# Design review of a minibinder against a Pseudomonas transmembrane protein

A loop leucine was the most distinctive residue of this site on a Pseudomonas transmembrane protein, with side chains from two helices of the starting minibinder gathered around it. Nothing was tested at the bench, so all structures and effects on binding are computed predictions.

Target sequence: MLSFVEGSGCTFIRNGSEYPAGEARAHLQKKLDYLERKDLVASSEDFIERAATRSSLSGKSYQVRCAGRTRDSAGWLNQELRRLRQAP

Starting binder, 91 residues: SSEDRRRLRELRELLRRIMRTMRALADGKISIEQAERALRQLFARFLQVADQVSSESAGEVQTLLRQLNAAEDAFIKLKGIVEARNRARNQ

Folding the sequences together gives this model.
């Protein structure tokens, strides 16, 4: 999942600030490492909900812009997760 | 513009208040819950003011927004440190 983020070529938006895919992956990796150390994540879906959905302080949803189209990061990641689980 | 300069000054002051709130948490002067309440209010005001800054100052706003995001990451780490200290004190 995190390599998908890095290879996407998309722009990631957090509290209105834009990040290239490599920085977004690095940020999500740090959150994953923290959550795993605390045993607070049980699945990829749980990680998306806890780390990639919204800011806990601002309440703003994280966004991704690909080819000029912006959507919620959580929906975008869940779509890829579903694709991977259906791939042969 | 003079309005953008005032708004940018307020954003920098809000970041200073955010850092003071995190220091108070680190020093044990406030609880995690108290810090979260204060930080949510400060983040909300920060984003409200940032949204009012004109596109001519977009670069400065982006720099400050990156600092806001870094402060949130630091708070997450600080929260974990404080939780561990609280557990150690109860043993």
């Amino acid at each position: 999942m995190l390599s998908f983020v890095e290879g996407s070529g998309c722009t990631f938006i957090r509290n209105g600030s834009e990040y290239p895919a490599g920085e977004a992956r690095a940020h999500l990796q740090k959150k994953l490492d923290y959550l795993e150390r605390k045993d607070l994540v049980a699945s990829s879906e749980d990680f998306i909900e806890r780390a990639a959905t919204r800011s806990s302080l601002s309440g703003k949803s994280y966004q991704v812009r690909c080819a000029g189209r912006t959507r919620d990061s959580a929906g975008w990641l869940n779509q890829e997760l579903r694709r991977l689980r259906q791939a042969p | 513009s003079s309005e953008d300069r005032r708004r940018l000054r307020e954003l920098r002051e809000l970041l200073r208040r955010i850092m003071r709130t995190m220091r108070a948490l680190a020093d044990g002067k406030i609880s995690i819950e108290q810090a979260e309440r204060a930080l949510r209010q400060l983040f909300a005001r920060f984003l409200q003011v940032a949204d009012q800054v004109s596109s001519e100052s977009a670069g400065e706003v982006q720099t400050l927004l990156r600092q806001l995001n870094a402060a949130e990451d630091a708070f997450i780490k600080l929260k974990g440190i404080v939780e561990a200290r609280n557990r150690a004190r109860n043993q």

That leucine was the target's L57. The binder's helices 2 and 3 met it, and helix 3 also ran past the target's R14 strand and its Y34 helix. Each step applied a set of swaps to the working design, meaning the best binder up to that point.

## Helix 1, off the binding face

Step 1, R7L+I18M, was expected to reduce affinity. Neither helix 1 residue had kept up a contact with the target, yet the variant could not be placed on it reliably. The contacts offered no explanation, and the starting design stayed.

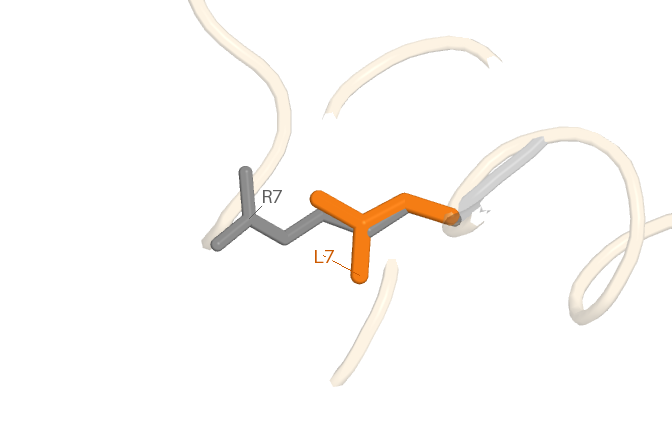
R7L is overlaid on the earlier pose with no target residue near enough to draw; close-ups show old side chains in gray, new ones in orange and target residues in blue. Throughout, dashed lines are the polar contacts of just the one model drawn; the description keeps to bonds found in a majority of the models.

## The target's L57 loop and R14 strand

Step 2 introduced F43S+D73S+I76A+E83N and was expected to hurt binding severely. On helix 2, F43 had rested against the target's L57 and S58. On helix 3, D73 had formed a salt bridge with target R14, while I76 lay against target Y34 and E83 grazed it. No dependable pose emerged, plausibly because nonpolar bulk and a charge pair were removed together.

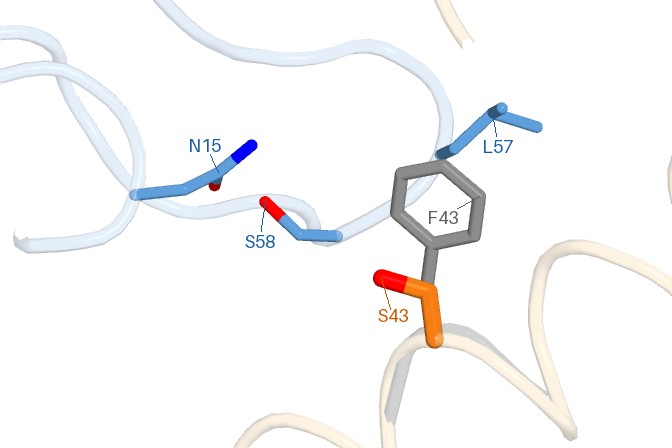
F43S is overlaid on the earlier pose beside target N15, L57 and S58.

A large loss of affinity was expected from step 3, E72P+D73Q. Both helix 3 carboxylates had paired with the target's R14, and E72 had also hydrogen-bonded to target S55 and touched L57. The variant's placement was uncertain. Losing both charges could account for that, as could proline's tendency to break a helix.

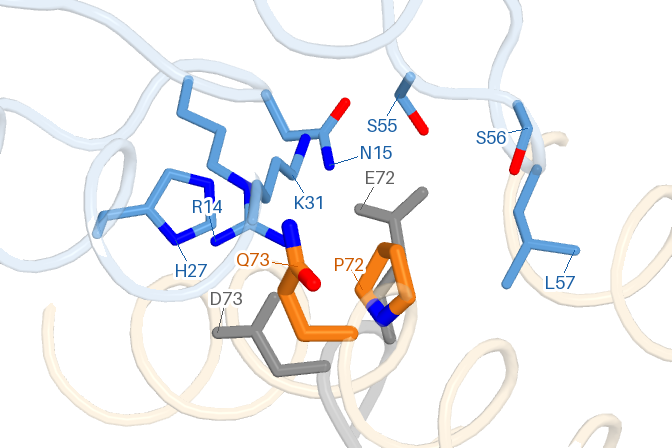
E72P+D73Q is overlaid on the earlier pose among target residues including R14, S55 and L57.

F43M+N69D, in step 4, was expected to reduce affinity sharply. From helix 3, N69 had hydrogen-bonded to the target's R14 backbone, N15 and Y19. Aspartate has the same shape but lacks the amide's donor group, so it may have broken that network. With no trustworthy pose, and the F43 ring also removed, the blame could not be divided.

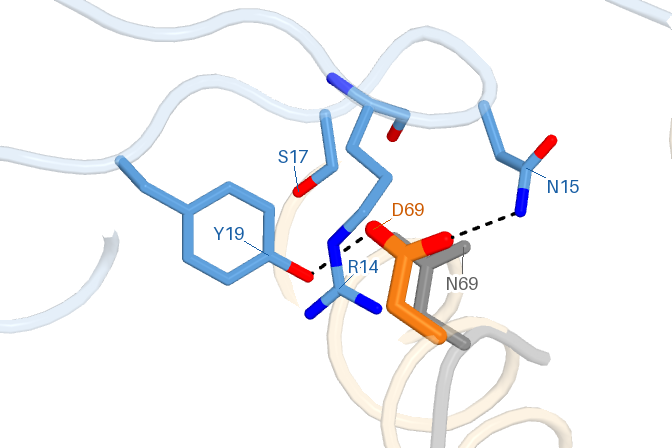
N69D is shown with target R14, N15, S17 and Y19.

Step 5, L65Y+R66H, was expected to hurt binding. On helix 3, L65 had sat against the target's G16, while R66 had reached the target's E18 backbone, Y19 ring and E23 carboxylate. Histidine is shorter and mostly neutral, and tyrosine may have been too bulky, although the variant gave no reliable pose to check either idea against.

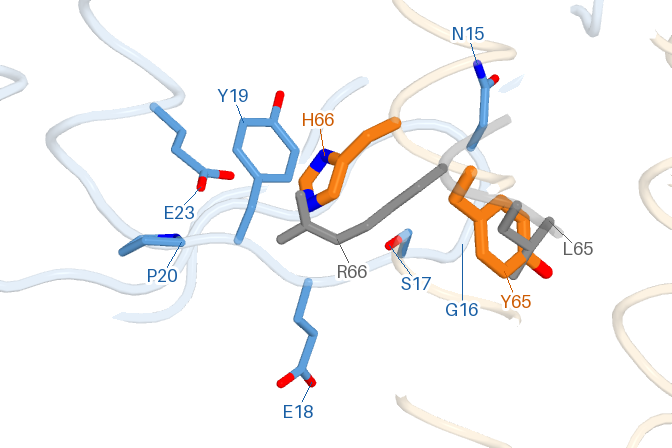
L65Y+R66H is shown with target residues including G16, E18, Y19 and E23.

## The target helix from H27 to K38

Step 6, R5E+K79M, was expected to enhance affinity greatly, and both swaps entered the working design. K79 on helix 3 had lacked a lasting partner, whereas methionine settled against the target's Y34, a natural match of flexible nonpolar chain and aromatic ring. Binder D73 gained a salt bridge to target K30, and binder R87 no longer sat near the like charge of target K38. Position 5 on helix 1 stayed out of contact, but both swaps made the binder less positive, which may have suited this lysine-rich surface.

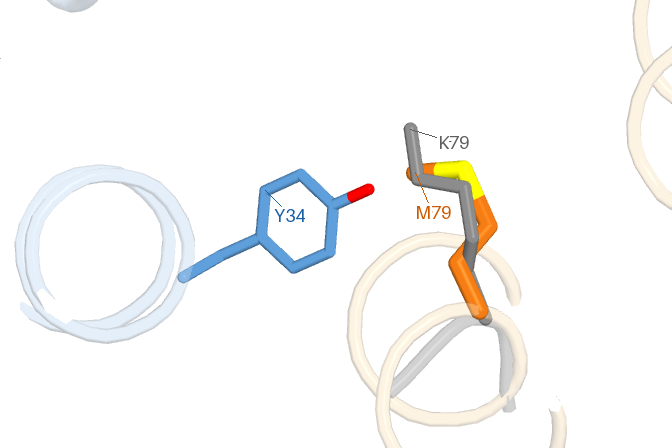
K79M is shown beside target Y34, with the old binder overlaid on the new pose.

L47I+E83R followed in step 7 and was expected to hurt binding badly. On helix 2, isoleucine kept leucine's contacts with the target's N15 and K60. In the working design, E83 on helix 3 had hydrogen-bonded to target Y34 and paired with K38, and arginine held neither. Charge reversal beside a lysine seemed the likelier cause, though it was not tried alone.

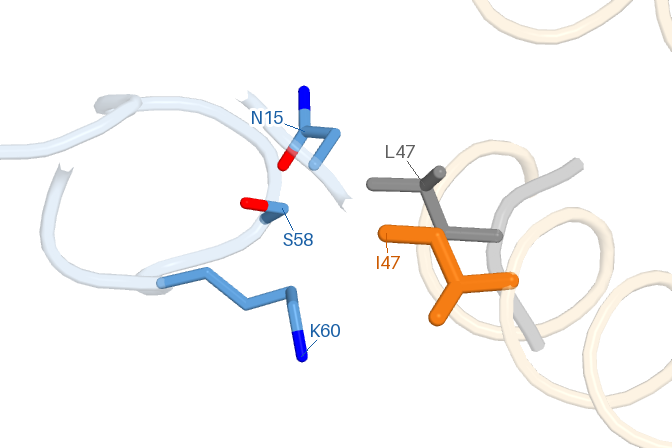
L47I is shown with target N15, S58 and K60.

In step 8, R40Q+D73H was expected to reduce affinity. Q40 on helix 2 still touched the target's L57 and added a hydrogen bond to its S56 backbone. H73 stayed in contact with target H27 and K30 but gave up the salt bridges to R14 and K30, and binder E72 lost its own bridge to R14. The new hydrogen bonding apparently did not make up for those charge pairs.

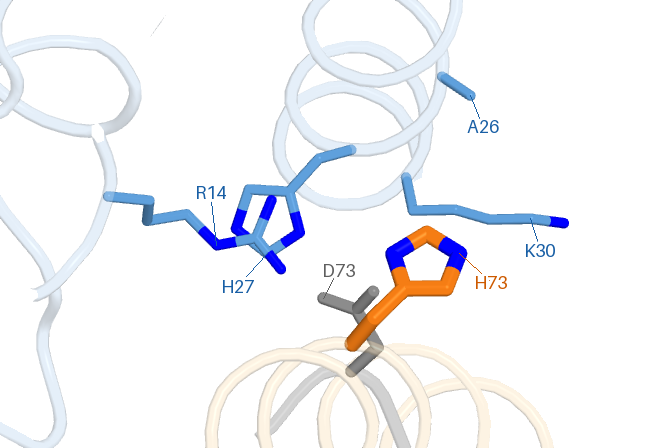
D73H is shown with target R14, A26, H27 and K30.

## The target strands from R14 to Y19

Step 9, F43V+R66F+N69S+G80M, was expected to reduce affinity by a wide margin, and it yielded no credible pose. Serine was probably too short to reproduce the bonds from binder N69 to the target's R14, N15 and Y19, and phenylalanine lacked the charge that had paired R66 with target E23. Valine also offered less cover for target L57, while methionine added bulk where G80 had just brushed target Y34.

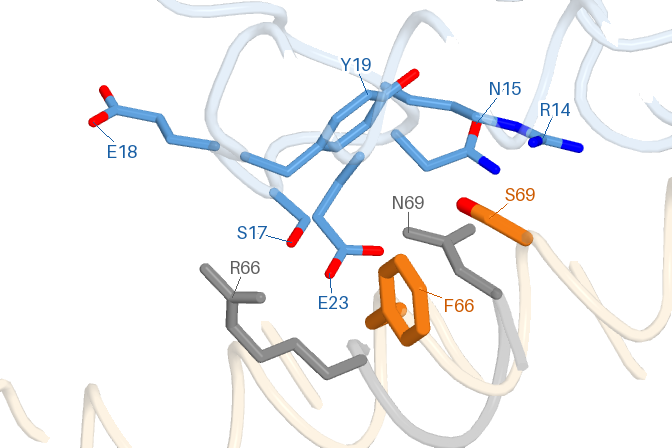
R66F+N69S is shown with target residues including R14, N15, Y19 and E23.

## Binder positions outside the contact patch

Step 10 combined S2G+Q41A+S55P+G59A and was expected to help binding, so all four swaps were carried forward. They lay in the binder's helix 1, helix 2, a loop and helix 3, respectively, and none had a persistent target contact before or after. Proline may have stiffened the loop and alanine steadied helix 3, but the contacts did not explain the gain.

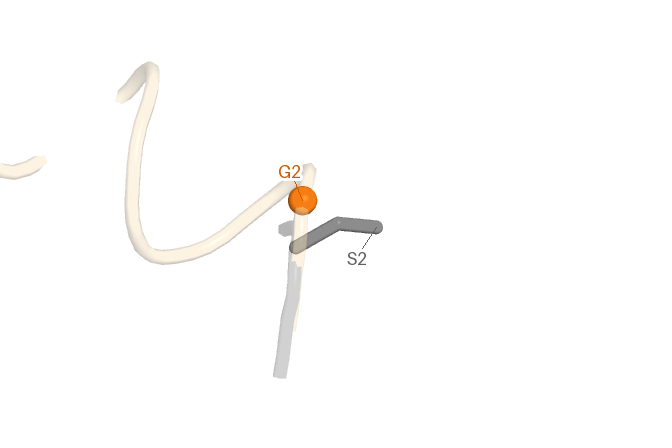
S2G is shown with no target residue near enough to draw.

## Helix 3 between the target's L57 and Y34

Step 11, E36L+D73T+F75L+I76T, was expected to hurt binding considerably. Position 36 on helix 2 still only skimmed the target's L57, and L75 still leaned on it. T73 touched target K30 but lost aspartate's salt bridges and its hydrogen bond to H27, while T76 kept target Y34 and lost K31. Binder E72 also lost its pairing with target R14. The threonines seemed to supply too little charge at 73 and too little nonpolar surface at 76.

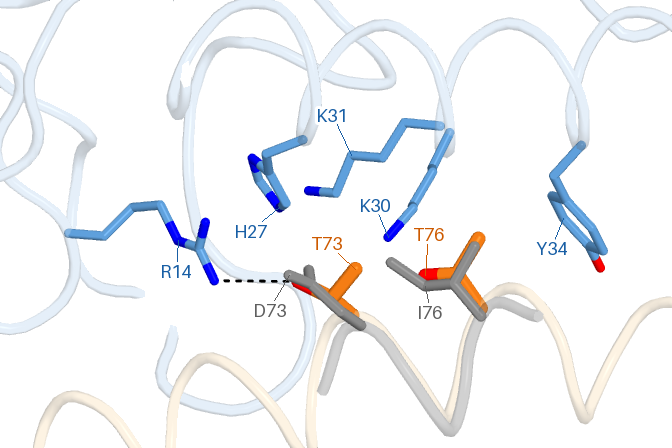
D73T+I76T is shown with target R14, H27, K30, K31 and Y34.

With F43E+L47F+E72D+F75D in step 12, affinity was expected to fall steeply. The binder's F43 and F75 had flanked the target's L57, L47 had met target N15 and K60, and E72 had bonded to the L57 loop. The variant had no well-defined pose. Carboxylates in place of aromatic rings would presumably make poor neighbours for a leucine.

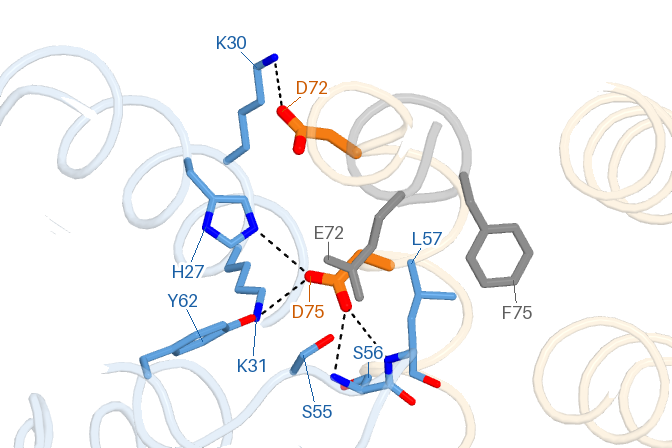
E72D+F75D is shown with target residues including S55, S56, L57 and Y62.

Step 13, E36L+L47K+E72D+E83D, was expected to reduce affinity heavily, and its placement was unreliable. Binder E72 had linked the target's R14 to its S55 side chain and S56 and L57 backbone, while E83 had reached target Y34 and K38. Aspartate kept the charge with a shorter reach, so length may have mattered. However, K47 also put a positive charge where leucine had met target K60, and L36 altered a marginal contact with target L57.

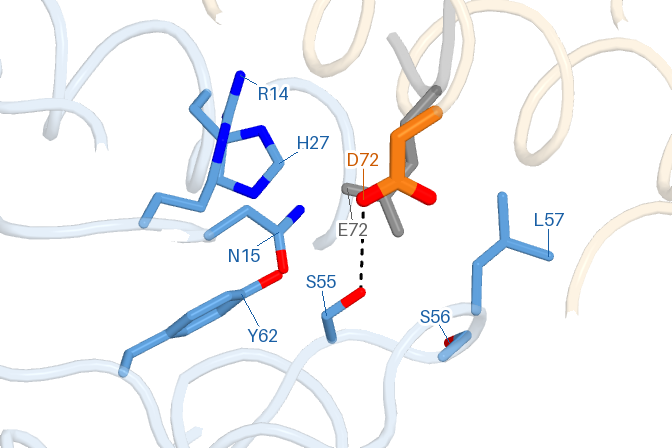
E72D is shown with target residues including R14, S55, S56 and L57.

R9A+K77V, in step 14, was expected to leave affinity about unchanged and was not kept. Position 9 on helix 1 remained clear of the target. V77 on helix 3 made a new contact with the target's K30, but binder D73 lost its salt bridge to that lysine, so gains and losses may have cancelled.

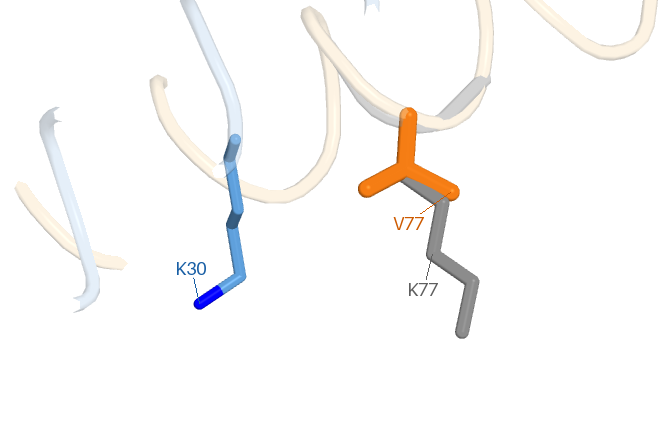
K77V is shown beside target K30.

Step 15, G2E+K77M+M79K+G80A, was expected to hurt binding greatly. Of these binder residues, only M79 had made a substantial contact, against the target's Y34, which G80 merely grazed. No convincing pose was found. The result fitted a preference for methionine over lysine at 79, as in step 6, though neither step isolated that swap.

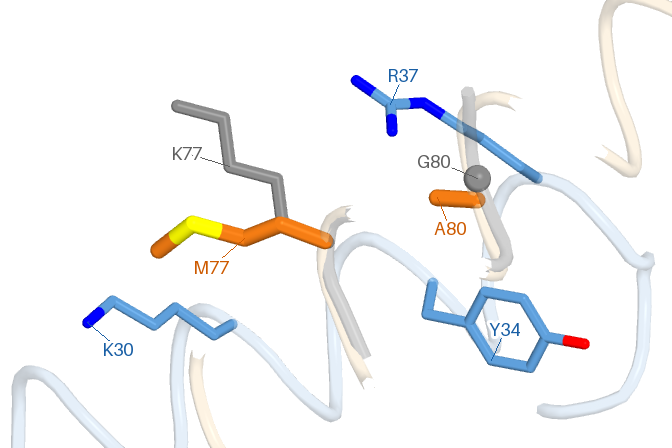
K77M+G80A is overlaid on the earlier pose with target K30, Y34 and R37.

Reduced affinity was expected from step 16, D73Y+I76W. Y73 spread over the target's A26, H27 and K30, and W76 over its K30, K31, Y34 and S56. Against that, the D73 salt bridges disappeared, as did hydrogen bonds from binder R66 and N69 to target E18 and R14. The larger rings seemed to gain packing at the expense of the polar network.

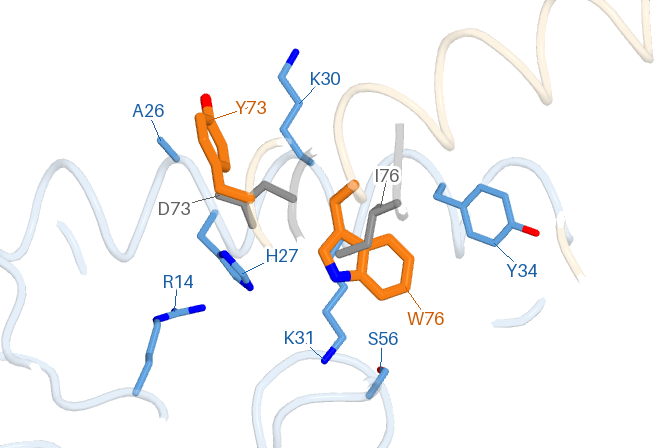
D73Y+I76W is shown with target residues including R14, H27, K30 and Y34.

## Helix 2 at the edge of the L57 loop

Step 17, R40K+T63V, was expected to make little difference to binding, and the working design stood. Lysine lay against the target's L57 as arginine had, suggesting that either long side chain could provide that contact. Position 63 on helix 3 had no lasting target partner in either form.

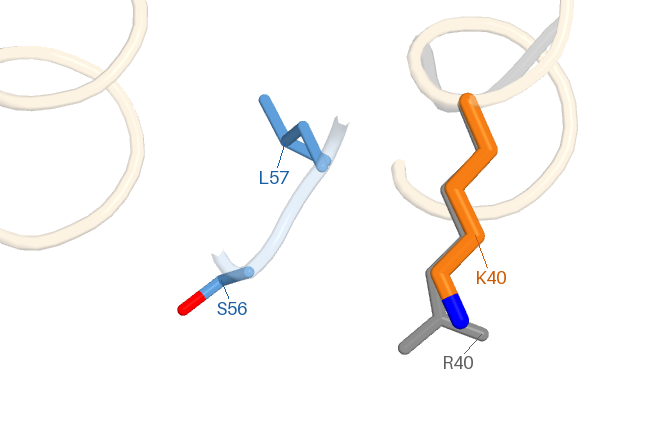
R40K is shown with target S56 and L57.

## The whole interface

The best design was the one from step 10, carrying S2G+R5E+Q41A+S55P+G59A+K79M. It was expected to bind far better than the start, and its interface was modelled with confidence.

Final binder: SGEDERRLRELRELLRRIMRTMRALADGKISIEQAERALRALFARFLQVADQVSPESAAEVQTLLRQLNAAEDAFIKLMGIVEARNRARNQ

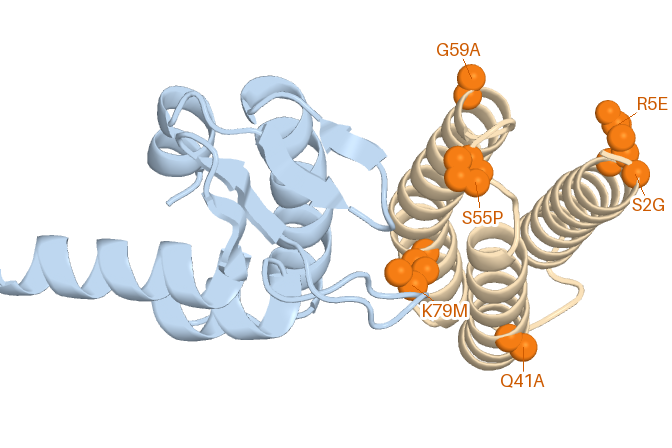
The final complex is shown with the target in pale blue, the binder in pale orange and side chains that differ from the start as orange spheres.

Because swaps always came in groups, the preferences at single positions remained inferences. The predictions favored nonpolar cover for the target's L57 from binder L39, F43 and F75, with arginine or lysine at 40 and with L47 beside target N15 and K60. They also favored a polar centre on helix 3: an amide at 69 for target R14, N15 and Y19, glutamate at 72 to span target R14 and the L57 loop, and aspartate at 73 between target R14 and K30. Binder Q62 and R66 extended the hydrogen bonding along target G16 to E18. At the target's Y34, the favored arrangement was nonpolar I76 and M79 on the binder, with E83 also pairing with target K38.

The predictions disfavored variants that put small or acidic residues around the target's L57, replaced binder N69, shortened or neutralized the binder's interface carboxylates, or placed positive charge at binder positions 47, 79 or 83. Proline at 72 and large rings at 73 and 76 also appeared only in variants expected to bind less well.